Designing a minibinder against a putative acetyltransferase from Halolamina salifodinae

A surface rich in glycine, serine and charged residues poses a chemical problem: water already satisfies its polar groups, and a binder must replace the hydrogen bonds it displaces. In this study, a 64-residue minibinder faced such a site on a putative acetyltransferase from Halolamina salifodinae. All structures were computed rather than measured, as was each judgment of whether a change strengthened, weakened or preserved binding.

Target: MVILRAARDDDTPQLTEVRTSTLRERASGSYSESELAAIAPKNPDPDRGSGTIQNESFDVIVAQDDGILGFGVVHPSDCQIHGLYVKPEATGEGVGTALLEELEQRCRETGSESLFALATLNAAPFYLKRGYEKISERTISEEPEIPVIHVEKSFAEE

Starting binder: MYFELIDDNGNLYYVLFDPETRILNVVKVSKKGEISVKEYKLKKRYKTVEEVKEYFRKFLKEFQ

Computed backbone of the complex, before any changes:
């Protein structure tokens, strides 16, 4: 049974592993090794993400059964998803959708009218299938420049 | 509490932390002169400028 919960400080090594393995496995066809090294270094700091977890402005949500399957990061007041990662072996079981829906709910609860992400090239189709629109092509770094897709979903309400 | 720093990309940050409210105010100035202003609330009540500065350096690496 998969549950969604808030991240804790001691989750960071597992979150780092999920993020790194997910990006390297799924984004490798979309980015060069130089670009991958910038976003998903092979020897990441296992404490990566602790600064975000300790920041109350962000919601970090973990999907877990026996172990962590994936996680998502949202900044509700900016209406921005900062990350959404699911272990390759858990792909196709609805974990990504469940995480995405939870992040969207967190933004709806703040009264936000929309939610956006700067999606990696490989992840853009996931968002597009779930009601997001491509707004523009962007970059998120300088050396190297990392191409991403700005995607956005408008919440329909009266 | 107040400090400034420059990241590896040449962005300049002006940072103010109020330990009573735990609010961190950040002004970022890019190399091109673009300005952004962010306000964060931290879980910890840091007691020294050095502690907040170390927190902020770690946080920046997660969002550069």
């Amino acid at each position: 049974m998969v549950i969604l919960r808030a991240a804790r400080d001691d989750d960071t090594p597992q979150l780092t592993e999920v993020r790194t393995s997910t990006l390297r496995e799924r984004a490798s066809g979309s980015y060069s090794e130089s670009e991958l090294a910038a976003i998903a270094p092979k020897n990441p700091d296992p404490d990566r993400g602790s600064g975000t977890i300790q920041n109350e402005s962000f919601d970090v949500i973990v999907a877990q059964d026996d172990g962590i399957l994936g996680f998502g990061v949202v900044h509700p007041s900016d209406c921005q998803i900062h990350g959404l990662y699911v272990k390759p072996e858990a792909t196709g079981e609805g974990v990504g959708t469940a995480l995405l829906e939870e992040l969207e709910q967190r933004c709806r609860e703040t009264g936000s009218e929309s939610l956006f992400a700067l999606a990696t090239l490989n992840a853009a189709p996931f968002y597009l299938k779930r009601g997001y629109e491509k707004i523009s092509e962007r970059t998120i770094s300088e050396e190297p420049e990392i191409p991403v897709i700005h995607v956005e979903k408008s919440f329909a309400e009266e | 509490m107040y400090f400034e720093l420059i990241d590896d990309n040449g962005n300049l940050y002006y940072v103010l932390f109020d330990p009573e409210t735990r609010i961190l105010n950040v002004v970022k100035v890019s190399k091109k002169g673009e300005i952004s202003v962010k306000e964060y609330k931290l879980k910890k009540r840091y007691k020294t400028v050095e502690e907040v500065k170390e927190y902020f350096r770690k946080f920046l690496k997660e969002f550069q």

In the starting model, the binder's fourth strand and the following loop ran along target residues Ile53 to Phe58, while binder Arg22 and Lys38 formed salt bridges with target Glu56 and Asp78, respectively. From the binder's helix, Lys58 paired with target Asp47, Glu62 met the target stretch from Arg48 to Thr52, and Phe59 and Phe63 rested against target Phe58. Each mutant was made from the best design so far, and only improvements were carried forward.

Changing binder Glu62 to Ala and Phe63 to His gave a large predicted regression from the starting design. The glutamate had hydrogen-bonded to the target backbone from Gly49 to Thr52, and the phenylalanine had lain against target Phe58 and His82. Alanine has no polar side chain and histidine is less hydrophobic, so either could have contributed, but the mutant could not be placed reliably on the target.

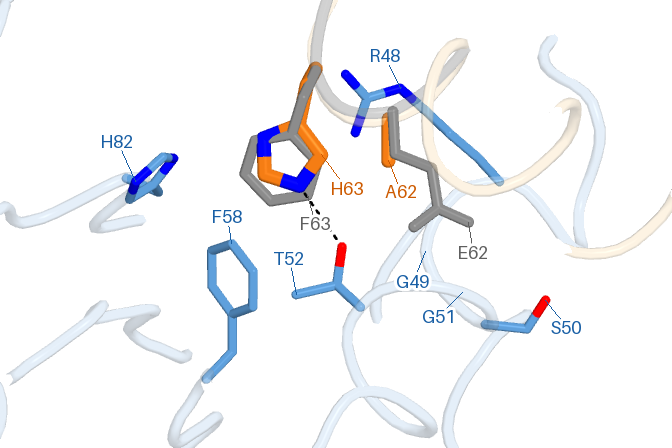
Binder Glu62 to Ala and Phe63 to His beside target Arg48 to Thr52, Phe58 and His82, with old side chains gray, new ones orange and target residues blue. Dashes in these pictures mark polar contacts in a single prediction; the text follows the consensus of the predictions, so the two can differ.

Binder Glu62 to Asn was expected to leave binding about as it was, and was not kept. Asparagine retained the backbone hydrogen bond to target Arg48 but gave up the bonds along Gly49 to Thr52, and binder Lys58 lost its bond to target Ser50. New contacts may have compensated: the backbone of binder Lys61 bonded to that of target Gly49, and binder Phe63 reached target Leu15 and Arg19.

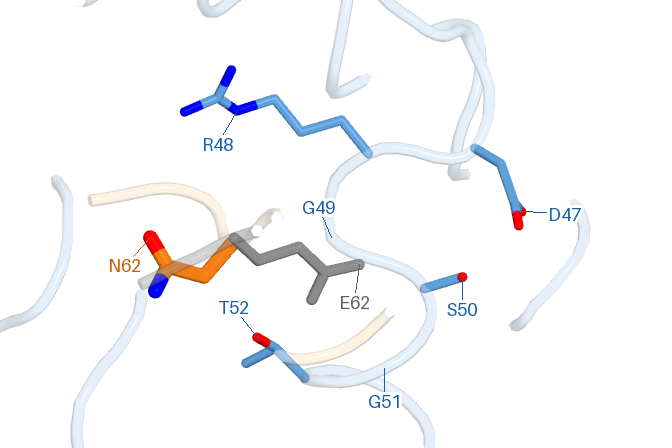
Binder Glu62 to Asn beside target Asp47 to Thr52.

With Glu62 to Leu on the binder, predicted binding fell below that of the starting design. No dependable model of the complex emerged. Leucine cannot accept hydrogen bonds through its side chain, which probably made it a poor partner for the target's exposed backbone.

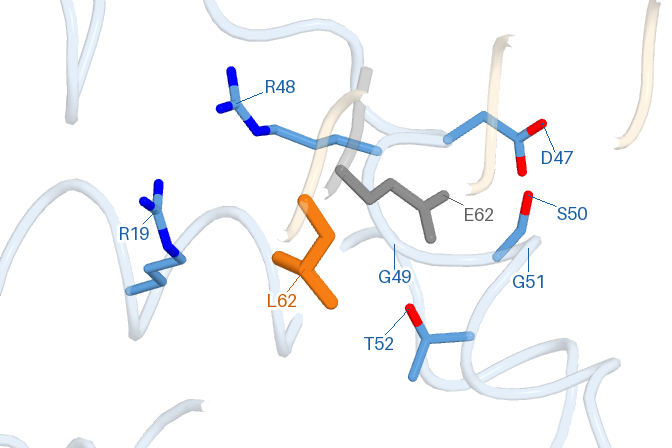
Binder Glu62 to Leu beside target Arg19 and Asp47 to Thr52.

Binder Phe63 to Met was a predicted improvement, and this mutant became the best design so far. The ring had touched target Phe58 and His82, whereas methionine lay against target Thr52 and Phe58. A flexible, still hydrophobic side chain may have fitted this patch more easily.

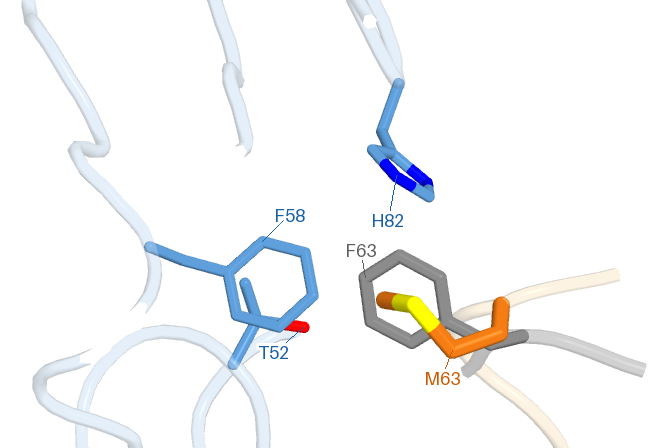
Binder Phe63 to Met beside target Thr52, Phe58 and His82.

Lys38 to Tyr and Tyr40 to Thr, both on the binder's fourth strand, were together expected to weaken binding. Position 38 lost its salt bridge to target Asp78 and found no lasting replacement. Thr40 gave up the tyrosine's contact with target Phe58 but hydrogen-bonded to Asn55 and Ser57. Elsewhere, binder Lys31 parted from target Glu142. The lost charge pairs were a plausible cause, though this mutant could not separate the two changes.

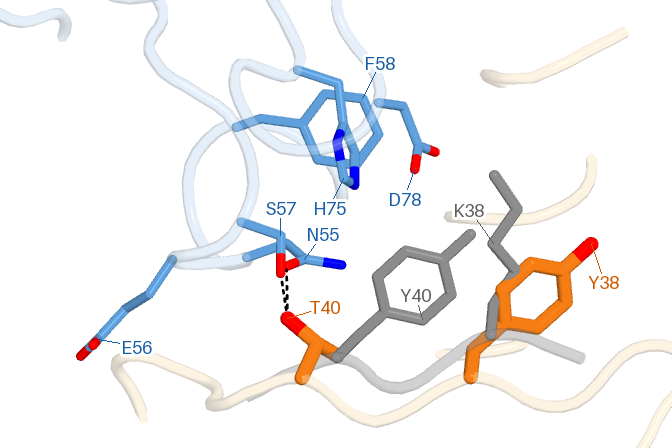
Binder Lys38 to Tyr and Tyr40 to Thr beside target Asn55 to Phe58, His75 and Asp78.

With Lys38 to Tyr alone on the binder, predicted binding dropped far below the best design so far. The complex was too uncertain to describe, but a neutral ring could not have reproduced the salt bridge to target Asp78, suggesting that the positive charge mattered.

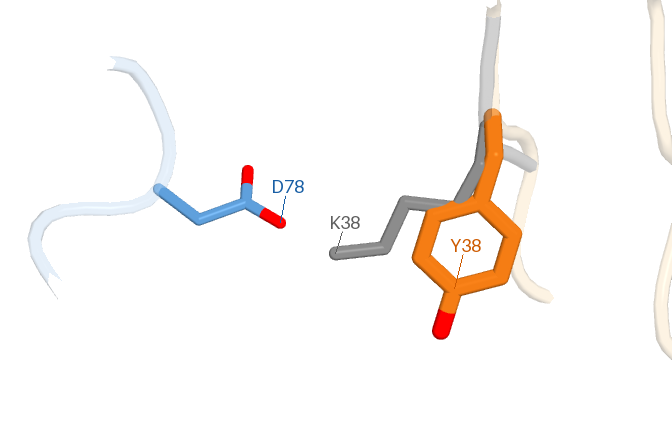
Binder Lys38 to Tyr beside target Asp78.

Binder Lys41 to His with Glu62 to Gln produced a large computed regression. Lys41, on the fourth strand, had paired backbone to backbone with target Glu56, and Glu62 had engaged target Arg48 to Thr52. Glutamine keeps the length of glutamate without its charge, but with no trustworthy arrangement to inspect, neither change could be singled out.

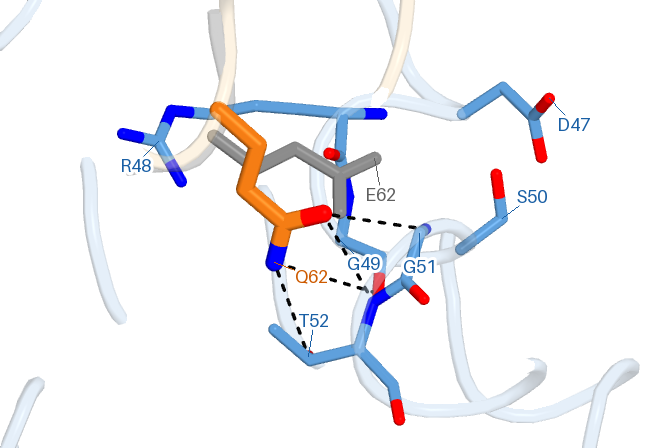
Binder Glu62 to Gln beside target Asp47 to Thr52.

Binder Leu42 to Phe with Glu62 to Pro was expected to weaken binding greatly. Leu42, in a loop, had rested on target Asn55, and the new contacts could not be established. Proline removes the carboxylate and tends to disrupt a helix, although the bulkier ring at position 42 may also have contributed.

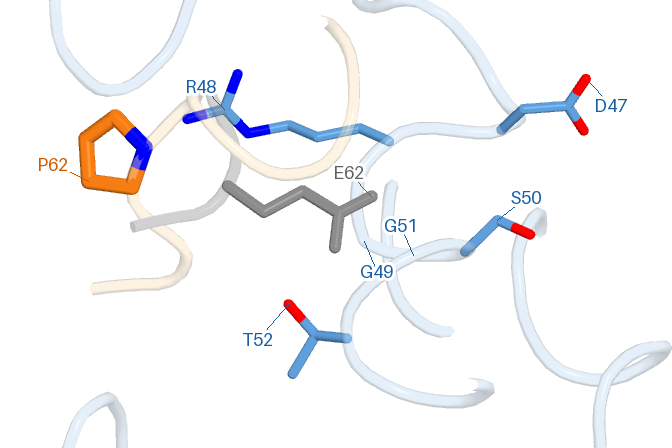
Binder Glu62 to Pro beside target Asp47 to Thr52.

With Asn9 to Leu and Arg22 to Glu on the binder, predicted binding went down. Loop residue 9 had only grazed target Glu142, and as leucine it grazed Ser141 as well. Position 22, on the third strand, lost its salt bridge to target Glu56. Placing one acid near another seemed the likelier cause, but it was not tested alone.

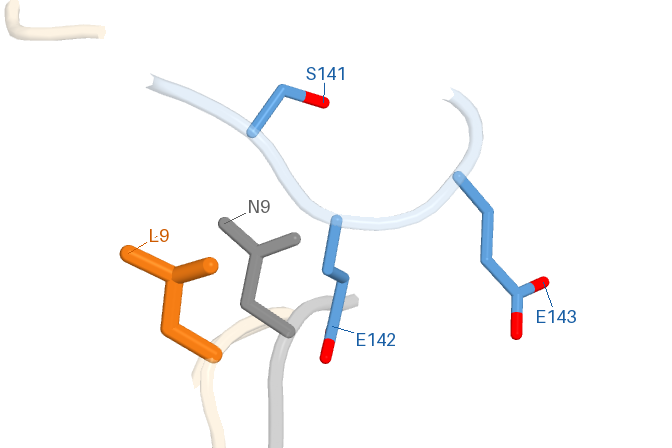
Binder Asn9 to Leu beside target Ser141, Glu142 and Glu143.

Lys61 to Arg and Gln64 to Ile, at the binder's C-terminal end, gave a predicted improvement on the best design so far, and both were carried forward. Position 61 only brushed target Arg48 before and after. Gln64 had scarcely reached the target, whereas Ile64 settled against target Ile39 and bonded through its backbone to Arg19. Binder Lys58 also gained a salt bridge to target Asp45 and further contact with Asp47. The pair may have seated the end of the helix better.

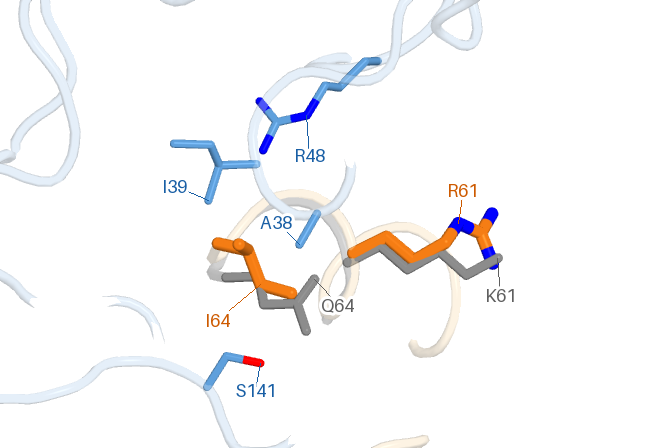
Binder Lys61 to Arg and Gln64 to Ile beside target Ala38, Ile39, Arg48 and Ser141.

Binder Met63 to Ser was expected to weaken binding. Methionine had leaned on target Phe58, while serine made no persistent contact, presumably being too short and polar to cover the ring.

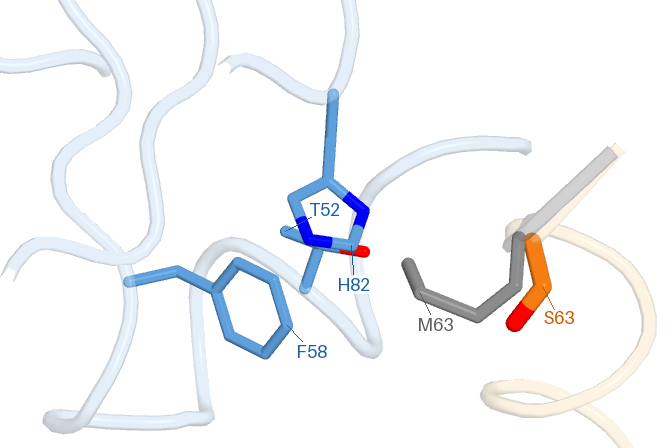
Binder Met63 to Ser beside target Thr52, Phe58 and His82.

With Asn9 to His and Met63 to Thr on the binder, computed binding declined. In the best design so far, Asn9 had come to hydrogen-bond with the backbone of target Glu142, which histidine hardly touched. Threonine, like serine, lost contact with target Phe58. Salt bridges from binder Lys31 to target Glu142 and from binder Lys58 to target Asp45 also disappeared, and either change could have been responsible.

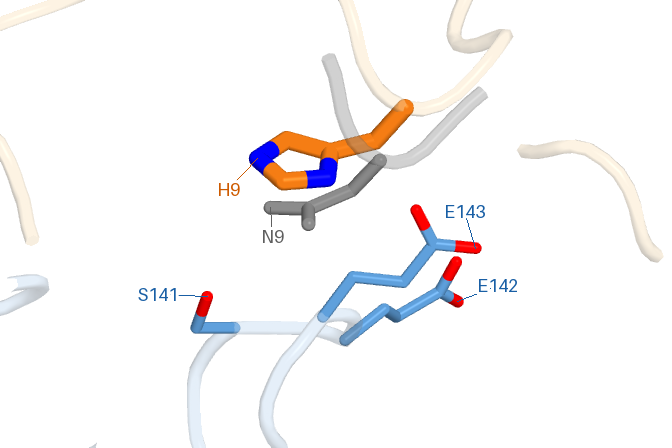
Binder Asn9 to His beside target Ser141, Glu142 and Glu143.

Binder Tyr40 to Thr, now made alone, was a predicted improvement and was kept. Tyrosine had lain against target Asn55 and Phe58. Threonine stayed against Asn55 and hydrogen-bonded to both Asn55 and Ser57, while the backbone of binder Lys44 gained a bond to target Gln54. A short, strand-favoring residue with a hydroxyl apparently suited this polar edge, a benefit that Lys38 to Tyr had probably masked earlier.

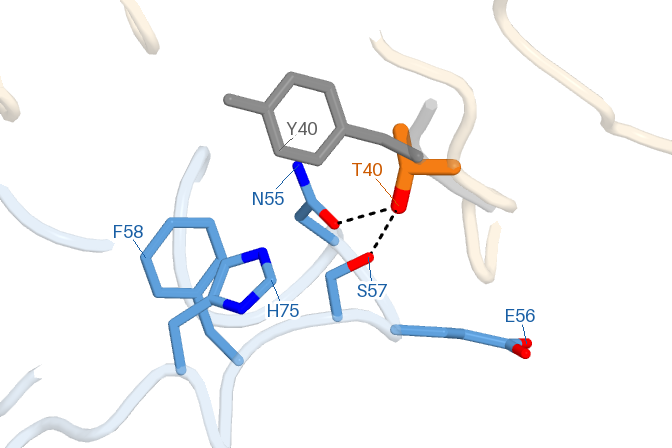
Binder Tyr40 to Thr beside target Asn55 to Phe58 and His75.

Binder Lys38 to Gln with Glu62 to Gly was expected to weaken binding sharply. The changes removed both the charge that paired with target Asp78 and the side chain that bonded to target Gly49 to Thr52. The mutant had no well-defined position on the target, and the share of each loss remained unknown.

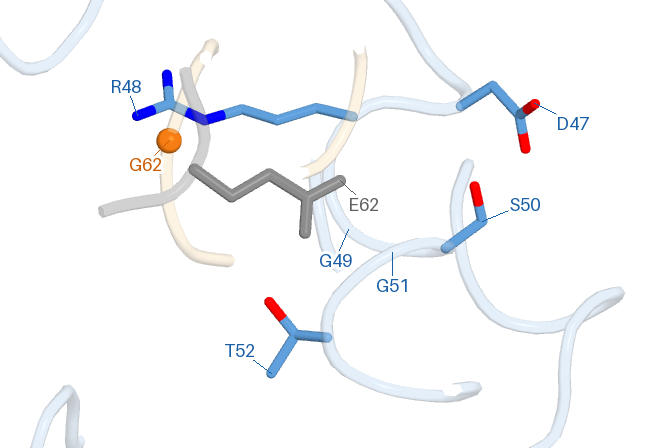
Binder Glu62 to Gly beside target Asp47 to Thr52.

With Lys58 to Thr and Met63 to Phe on the binder's helix, predicted binding fell steeply. Lys58 had bridged target Asp45 and Asp47, which a short, neutral threonine could not do. Position 63, facing target Phe58, reverted to a residue that had already fared less well. Both may have hurt, but no reliable complex was available to show how.

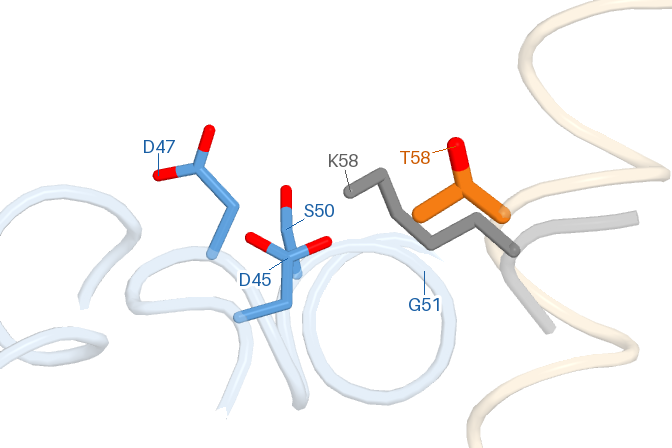
Binder Lys58 to Thr beside target Asp45, Asp47, Ser50 and Gly51.

Binder Phe17 to Tyr with Lys41 to Arg gave a computed improvement, and both entered the best design so far. Position 17, on the second strand, had no regular contact with the target in either form, and Arg41 kept the lysine's backbone pairing and packing with target Glu56. Binder Met63 regained contact with target Thr52, while binder Leu42 drew away from target Asn55. These small shifts did not explain the gain.

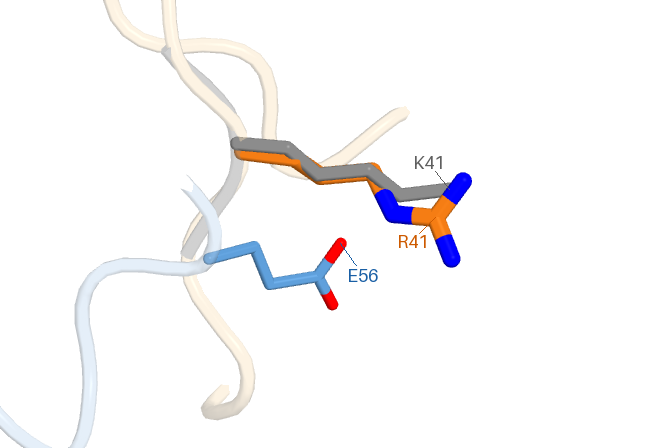
Binder Lys41 to Arg beside target Glu56.

Leu42 to Lys and Lys44 to Gly, in the loop after the binder's fourth strand, were expected to weaken binding considerably. Position 42 remained marginal to the interface, but Gly44 lost the lysine's backbone hydrogen bond and packing with target Gln54. Binder Tyr46 picked up a bond to that glutamine, yet binder Thr40 lost some contact with target Asn55 and Ser57. Glycine may have loosened the loop, or the leucine may have been supporting it.

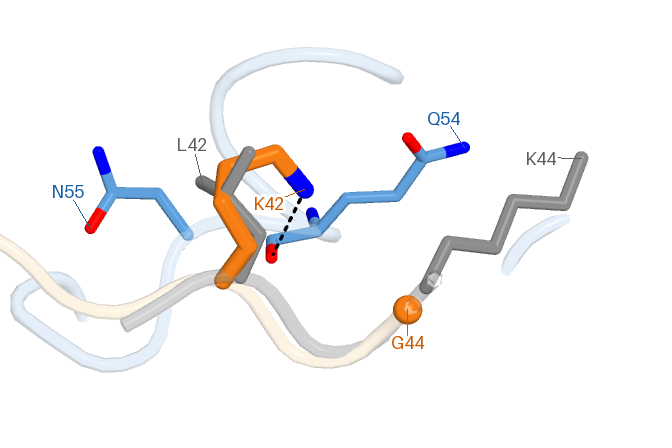
Binder Leu42 to Lys and Lys44 to Gly beside target Gln54 and Asn55.

With Lys44 to Ser on the binder, predicted binding stayed about level, and the change was not adopted. Serine preserved the backbone hydrogen bond to target Gln54 and replaced the lysine's packing with a side-chain hydrogen bond. A positive charge therefore seemed unnecessary here.

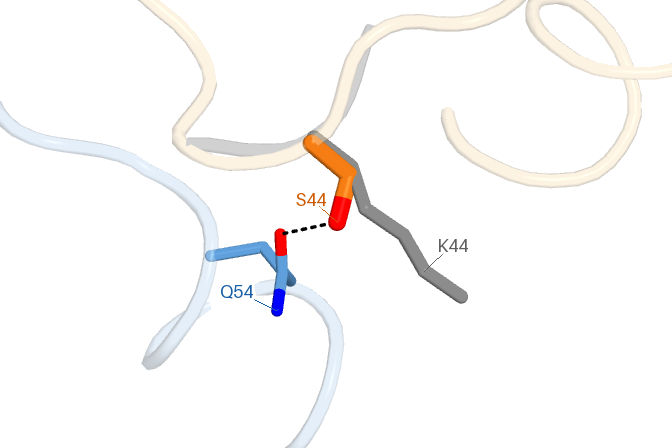
Binder Lys44 to Ser beside target Gln54.

The best design overall carried Phe17 to Tyr, Tyr40 to Thr, Lys41 to Arg, Lys61 to Arg, Phe63 to Met and Gln64 to Ile. It was predicted to bind far better than the starting design, and its interface was modelled with confidence.

Final binder: MYFELIDDNGNLYYVLYDPETRILNVVKVSKKGEISVKETRLKKRYKTVEEVKEYFRKFLREMI

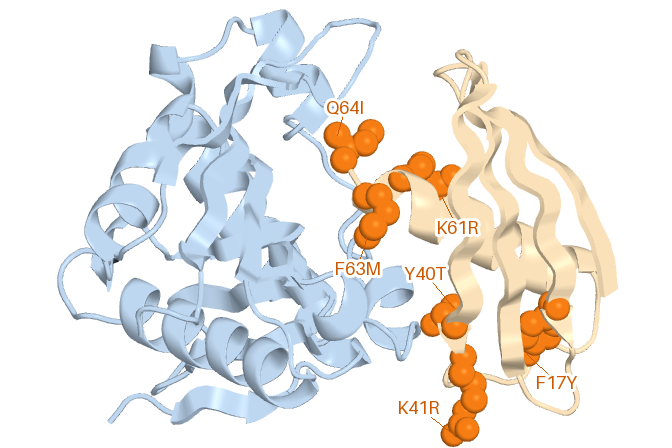
The whole final complex, with the target pale blue, the binder pale orange and side chains that differ from the start as orange spheres.

Taken together, the predictions favored a binder that met the target's acids with positive charges: Lys38 for target Asp78 and, on less direct evidence, Lys58 for target Asp45 and Asp47 and Lys31 for target Glu142. Along target Gln54 to Ser57, they favored backbone hydrogen bonds from binder positions 41, 43 and 44, with threonine rather than tyrosine at 40. On the binder's helix, position 62 called for a hydrogen-bonding side chain facing target Arg48 to Thr52, and only asparagine matched glutamate among those tried. Target Thr52 and Phe58 were best covered by a flexible hydrophobic methionine at binder position 63, beside Phe59, with Arg61 and Ile64 favored as a pair.

The predictions argued against tyrosine at binder position 38, nonpolar residues at 62 and small polar residues at 63. From paired changes only, they also cautioned against an acid at 22 and against combining lysine at 42 with glycine at 44.